Researcher: An isoleucine set among glutamates on a helix marks this site on the target, thioredoxin domain-containing protein 17 from Protostomia. Its partner is a 68-residue minibinder.

Target: MASNVSIEGFDQLKSTLEKYDKDKRIFVLFSGSKGKDGHSWCPDCVAAEKPIEEAVKSSLPSNGVFIECFVGDRASWKDTNCPFRTDSQTRLTDIPTLVEWGTPKRLVERELLDTETIKILFEED

Starting binder: MSLEEAIRLAERKLGKEAVRELREELARKMGYEDVEEVLRMSEEDEEGAFRVRTFMKAFRRKLIKALQ

The two are predicted to dock like this:
């Protein structure tokens, strides 16, 4: 995705989120990390790539930052101690998950297969 | 156009059963068994309320498109 920030792991998530002023709307997509073939191990994440890219291109707000955050390989994600699952601010149970950071606005799994649904998140203040 | 107005116009054009099925089809497309499962999310927390509100807006968009 053009002009998007792409990061790997929980430490990078924390340091990246510190960069932005409170007047920014920060959107974080959590996905399974990419393997050697360049694709996520998570089939649902792969399926969501095009609808998400389309919605970002058409509807990301002008003060919006889109961050693609990879949560680790399949083994790391399945670990019950995975920080993306245990941290109170992420609390992930599913991937893909798209969150507007600092808000209750969260879309998960098959909701992210529908471009119009994703656009509603971006277009809603 | 409000969701209520879109529903009324779509029901007049397509019939109540067709409008109901559009809503159920959207719920299934998003991974839910039916609309009742979607609606129950609003009772859980603010994240659920957001997802229900978003579902209803997506439904409204489908109705407006069907009226064109």
């Amino acid at each position: 995705m053009a002009s998007n920030v792409s990061i790997e792991g929980f430490d990078q998530l924390k340091s990246t989120l510190e960069k932005y002023d409170k007047d920014k709307r920060i959107f974080v997509l959590f996905s399974g990390s990419k393997g050697k073939d360049g694709h996520s191990w998570c089939p649902d994440c792969v399926a969501a790539e095009k609808p998400i890219e389309e919605a970002v291109k058409s509807s990301l707000p002008s003060n919006g930052v889109f961050i693609e955050c990879f949560v680790g390989d399949r083994a790391s994600w399945k670990d019950t101690n995975c920080p993306f699952r245990t941290d109170s601010q992420t609390r992930l149970t599913d991937i893909p998950t798209l969150v507007e950071w600092g808000t209750p606005k969260r879309l998960v799994e098959r909701e992210l297969l529908d471009t119009e649904t994703i656009k509603i998140l971006f277009e809603e203040d | 156009m409000s969701l209520e107005e879109a529903i009324r116009l779509a029901e007049r054009k397509l019939g109540k059963e067709a409008v109901r099925e559009l809503r159920e089809e959207l719920a299934r497309k998003m991974g839910y068994e039916d609309v009742e499962e979607v609606l129950r999310m609003s009772e859980e927390d603010e994240e659920g309320a957001f997802r229900v509100r978003t579902f209803m807006k997506a439904f409204r968009r489908k109705l407006i498109k069907a009226l064109q």

How do they meet?

Modeller: Every structure and change in binding here is computed, not measured. The isoleucine is target I120, touched by T54, K57 and R61 of binder helix 4. On that same binder helix, F50 lies against target K105, R106, L107 and L121, while E47, R51, R53, K57 and R61 form salt bridges. Binder K29 and M30 in helix 2, and Y32 in the following loop, cover target E111, D114 and T117.

Researcher: Taking that as the running best, what would you anticipate from T54V?

Modeller: Essentially no change in predicted binding. Valine swaps threonine's hydroxyl for a methyl, keeping target I120 and reaching L107. Binder M30 and Y32 lose packing, which may offset that gain. The edit is not kept.

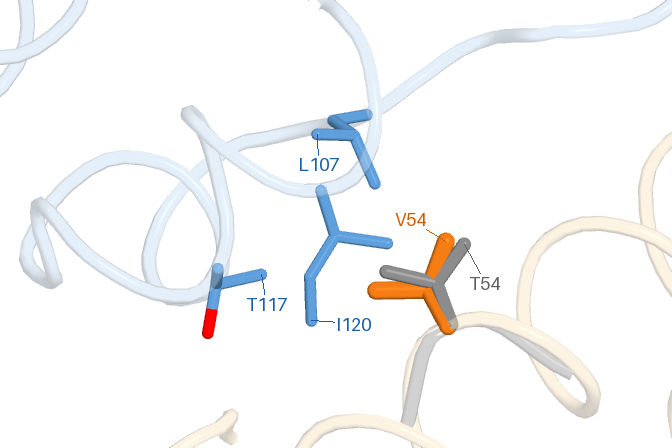
T54V beside target L107, T117 and I120, with the old side chain gray, the new one orange and target residues blue. The close-ups each come from a single predicted structure, whose polar contacts are dashed; some don't hold up in repeat predictions, and the text doesn't count them.

Researcher: Explain what E46F, F50Y, R51L and R53H do together.

Modeller: They severely impair predicted binding, and the mutant has no reliable placement. Binder R51 and R53 originally pair with target E111 and E124, so losing their charges may matter, but these four helix 4 edits cannot be separated.

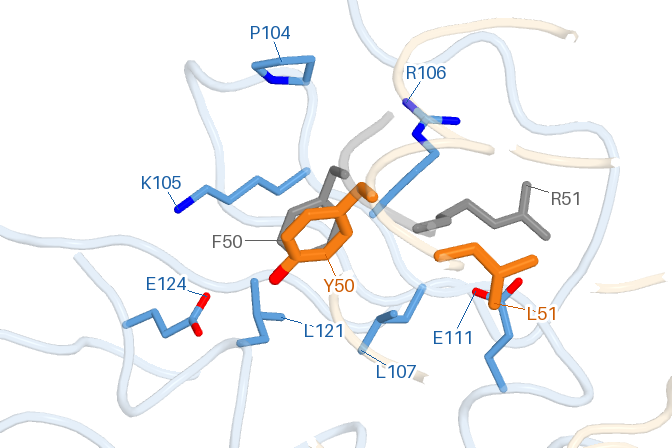
F50Y and R51L with target P104, K105, R106, L107, E111, L121 and E124.

Researcher: Does binding rise after E46M, F50Q, R53G and K57Q?

Modeller: No, it is predicted to fall steeply, leaving the docking uncertain. The mutant gives up the ring against target L107 and L121 and both positive partners of target E124. Glycine may also loosen helix 4.

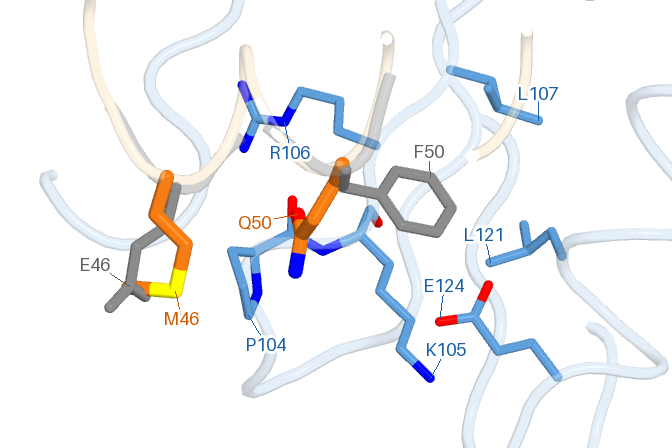
F50Q and E46M, laid onto the earlier pose, near target P104, K105, R106, L107 and L121.

Researcher: Do F50G, R51Y and R61Y make a weaker binder?

Modeller: Yes, much weaker in the prediction, with no dependable binding mode. Glycine removes the side chain at 50, and neutral tyrosines cannot reproduce the salt bridges from R51 to target E111 or R61 to target E116 and E123. Any of these could contribute.

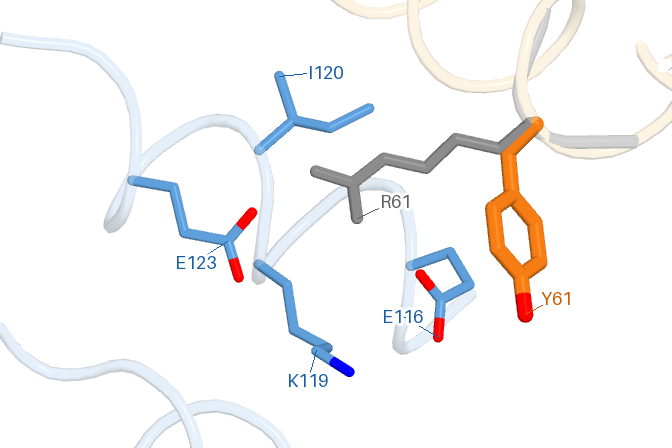
R61Y, laid onto the earlier pose, beside target E116, K119, I120 and E123.

Researcher: After Y32R, E46A and F50V, does the binder attach better?

Modeller: No, it is expected to attach far less well. R32 trades a hydrogen bond to target E111 for a salt bridge, and A46 still touches P104. But V50 reaches only target P104 and K105, and binder M30 loses its packing. Reduced hydrophobic coverage is a plausible cause.

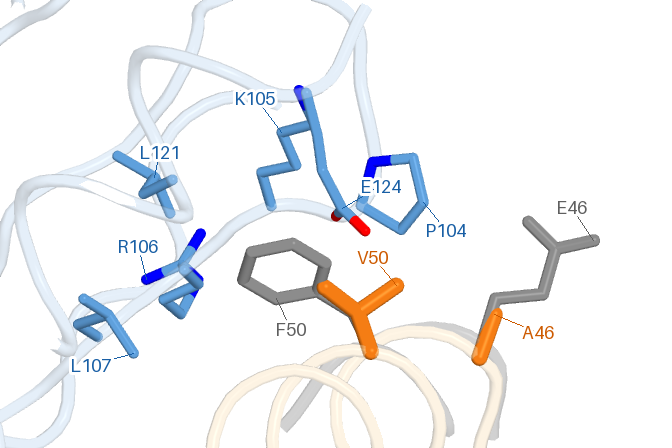
F50V and E46A against target P104, K105, R106, L107 and L121.

Researcher: What would you anticipate from E47D, R51F and R53A?

Modeller: A large predicted decline, without a trustworthy pose. Binder E47 pairs with target R91 and R106, which the shorter aspartate may struggle to reach. The other edits remove the charges facing target E111 and E124.

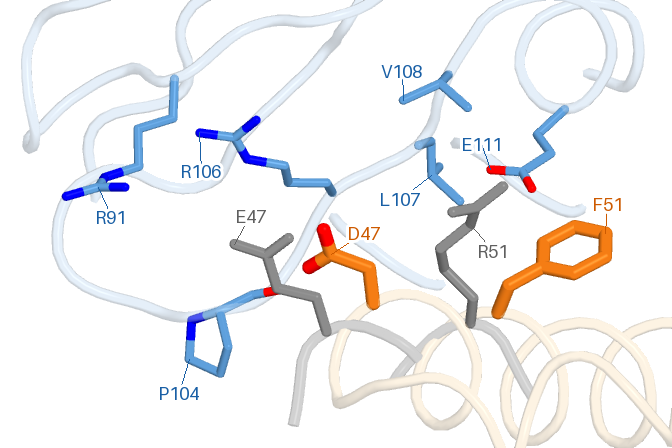
E47D and R51F near target R91, P104, R106, V108 and E111.

Researcher: What do E46Y, E47Y and F50E do to binding?

Modeller: They impair it in the prediction. Y46 touches target R91 instead of P104, and Y47 replaces salt bridges with packing and a hydrogen bond to target R106. E50 no longer reaches target L107 or L121, nonpolar residues that probably suit a carboxylate poorly. Binder K29 and K57 also lose their salt bridges.

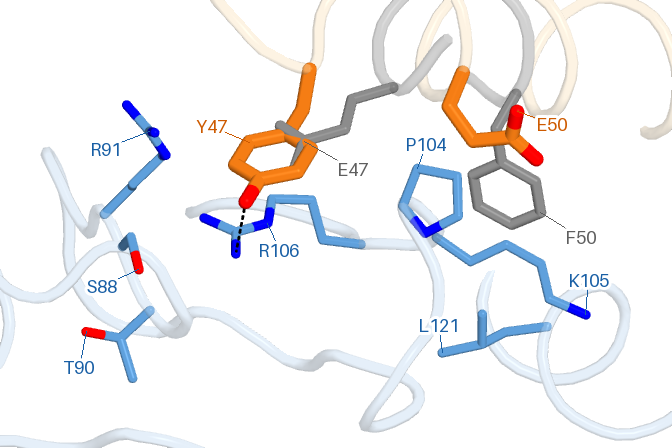
E47Y and F50E with target R91, P104, K105, R106 and L121.

Researcher: Determine whether binding rises after K29Y, R51I, R53H and T54S.

Modeller: No, computed binding falls sharply, and no clear arrangement emerges. The first three edits remove positive partners of target D114, E111 and E124, while serine trims the side chain against I120. Poorer charge matching is a reasonable guess.

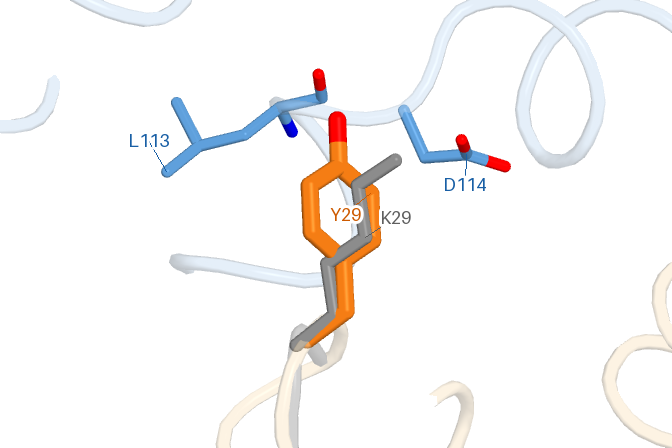
K29Y, laid onto the earlier pose, beside target L113 and D114.

Researcher: Does F50Y alone weaken the binder?

Modeller: No, it is predicted to bind more strongly and becomes the running best. Tyrosine keeps the ring and adds a hydroxyl. Of phenylalanine's target contacts it retains only K105, while binder K57 gains packing against target E124, so the contacts do not readily explain the improvement. The earlier mutant containing F50Y evidently hides a useful edit.

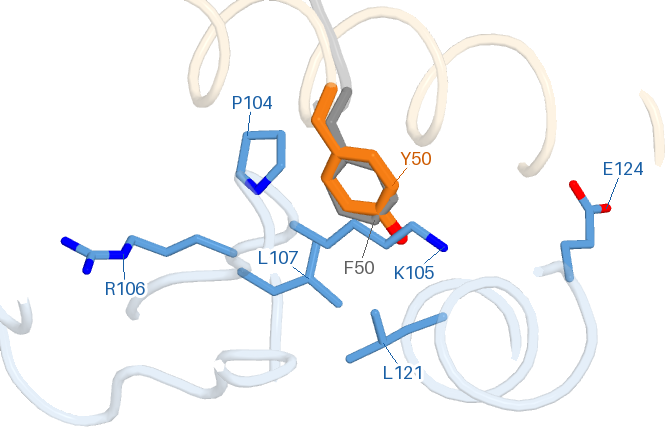
F50Y among target P104, K105, R106, L107, L121 and E124.

Researcher: If you add R28Q, E46V, E47A and R51Y, what do you expect?

Modeller: A steep predicted decline, with the binder's position unresolved. R28 in helix 2 only grazes target R110, and E46 rests against P104. Losing the salt bridges of binder E47 and R51 seems more consequential, though nothing here isolates either.

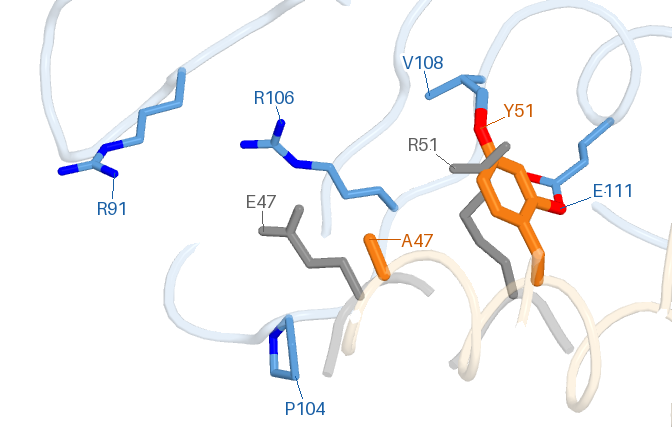
R51Y and E47A near target R91, P104, R106, V108 and E111.

Researcher: Explain what R51V does by itself.

Modeller: It greatly impairs modelled binding. Arginine extends from helix 4 across target V108 to pair with E111, whereas valine only brushes R106 and E111. Binder K29 and M30 lose contacts too. Position 51 seems to need reach and positive charge, consistent with every earlier mutant that replaces it.

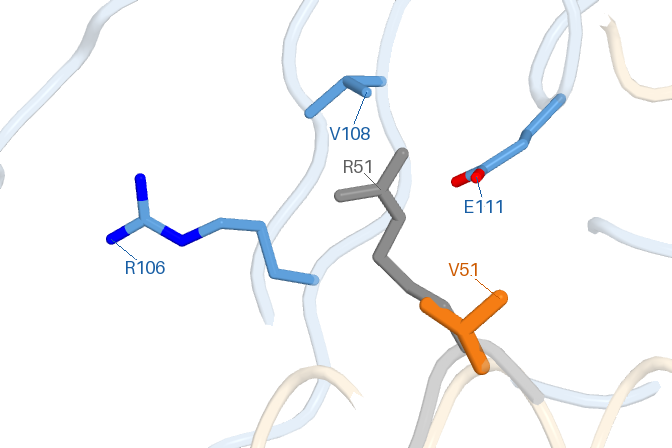
R51V beside target R106, V108 and E111.

Researcher: Does binding rise with M30L, E33K, E43G and T54V?

Modeller: Yes, predicted binding rises, and all four join the running best. L30 keeps target E111 and T117 but leaves D114. V54 adds target L107 to I120, and Y50 reaches L121. Better hydrophobic packing may outweigh the salt bridges lost from K57 to target E124 and R61 to E116. Binder positions 33, in a loop, and 43, in helix 3, make no lasting target contact before or after.

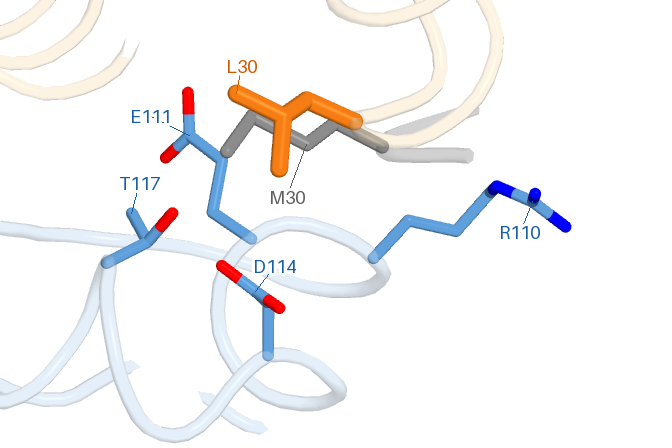
M30L with target R110, E111, D114 and T117.

Researcher: Does K29A make it a weaker binder?

Modeller: Yes, weaker by prediction. The backbone hydrogen bond to target R110 survives, but alanine loses lysine's packing and salt bridge with D114. That suggests the long, charged side chain helps secure helix 2, and K29 stays.

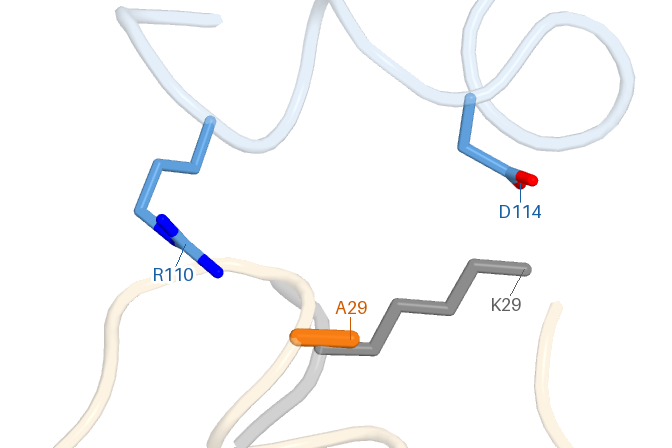
K29A beside target R110 and D114.

Researcher: Does it attach better after K57Q?

Modeller: No, it is modelled to attach about as before, so K57 remains. Glutamine still lies against target I120 and also touches E124. Lysine has no salt bridge in the running best, which may be why its charge is dispensable.

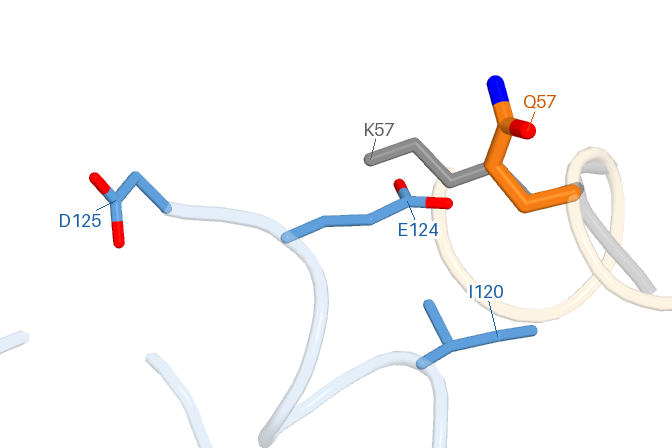
K57Q near target I120, E124 and D125.

Researcher: What would you anticipate from V54T?

Modeller: A decline in predicted binding. The more polar threonine keeps target I120 but loses L107, and binder Y50 shifts from target L121 to R106 and L107. This isolates a benefit of valine in the running best. Since T54V is neutral in the starting binder, that benefit apparently depends on the surrounding residues.

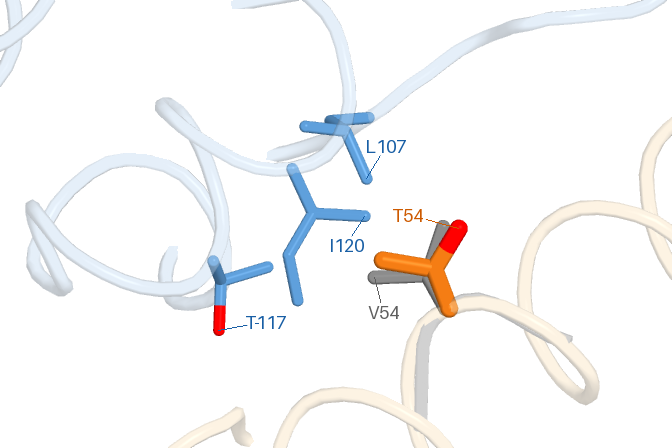
V54T beside target L107, T117 and I120.

Researcher: Explain the effect of E25K, E37K, Y50F and K57R.

Modeller: They impair computed binding. F50 adds target L107 and E124, R57 pairs with E124, and binder R53 and R61 gain salt bridges. Positions 25 and 37, in binder helices 2 and 3, have no stable target contact either way. The added contacts do not explain the decline, although it agrees with the earlier preference for tyrosine at 50.

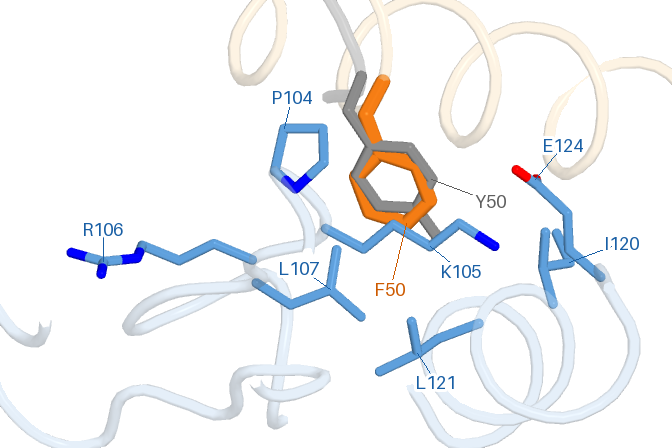
Y50F among target K105, R106, L107, I120, L121 and E124.

Researcher: Determine whether binding rises after Y50M.

Modeller: No, it drops heavily in the prediction. Methionine keeps target K105 but exchanges L121 for P104, and binder V54 loses target L107. A flexible hydrophobic chain appears to be a poor substitute for a broad, rigid ring here.

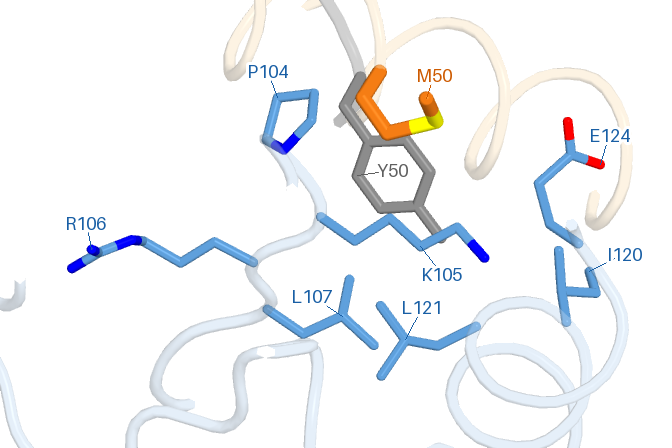
Y50M with target P104, K105, R106, L107, I120 and L121.

Researcher: Does L30F weaken the binder?

Modeller: Yes, it is predicted to be weaker. Both side chains reach from helix 2 to target E111 and T117, so the contacts offer no explanation. The bulkier ring may fit less comfortably, and leucine stays.

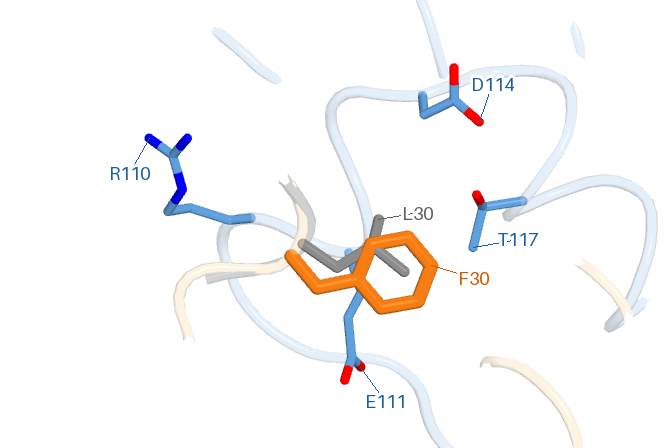
L30F beside target R110, E111, D114 and T117.

Researcher: After E25K, E47S and G48K, does it attach better?

Modeller: Yes, it is expected to attach better, and all three edits are kept. In helix 4, S47 gives up the salt bridges to target R91 and R106, but still touches R106 and hydrogen bonds to the P104 backbone. Binder positions 25 and 48 have no persistent target contact before or after. Added positive charge may suit this acidic site, and replacing glycine may steady the helix, but no single edit can take the credit.

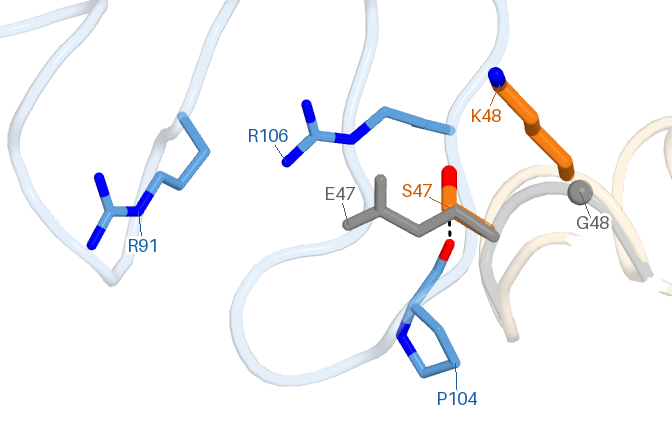
E47S and G48K near target R91, P104 and R106.

Researcher: Which design is best overall?

Modeller: That last mutant, carrying E25K, M30L, E33K, E43G, E47S, G48K, F50Y and T54V. Its predicted binding is far better than the starting binder's, and its interface is modelled with confidence.

Final binder: MSLEEAIRLAERKLGKEAVRELREKLARKLGYKDVEEVLRMSGEDESKAYRVRVFMKAFRRKLIKALQ

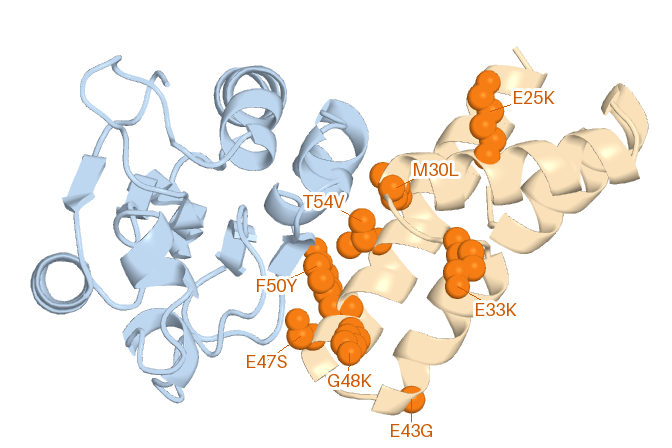
The whole final complex, with the target pale blue, the binder pale orange and side chains that differ from the start as orange spheres.

Researcher: What does this target want from a binder?

Modeller: The predictions favor a hydrophobic center flanked by positive charges. At binder position 50 they prefer an aromatic ring, tyrosine over phenylalanine, against target K105 and L121. Alongside it they favor valine at 54, spanning target L107 and I120, and leucine over phenylalanine at 30, against target E111.

The best-supported charges are binder R51, paired with target E111, and K29, paired with target D114. Binder R61 meets target I120 and E123, and Y32 hydrogen bonds to E111, though neither is tested alone. Position 57 accepts lysine or glutamine, and 47 can be a small hydrogen-bonding serine, at least alongside K25 and K48.

The predictions argue against uncharged replacements at 51, nonaromatic residues at 50 and cutting 29 back to alanine. They also caution against chasing salt bridges for their own sake, since a design can gain them and still have weaker predicted binding.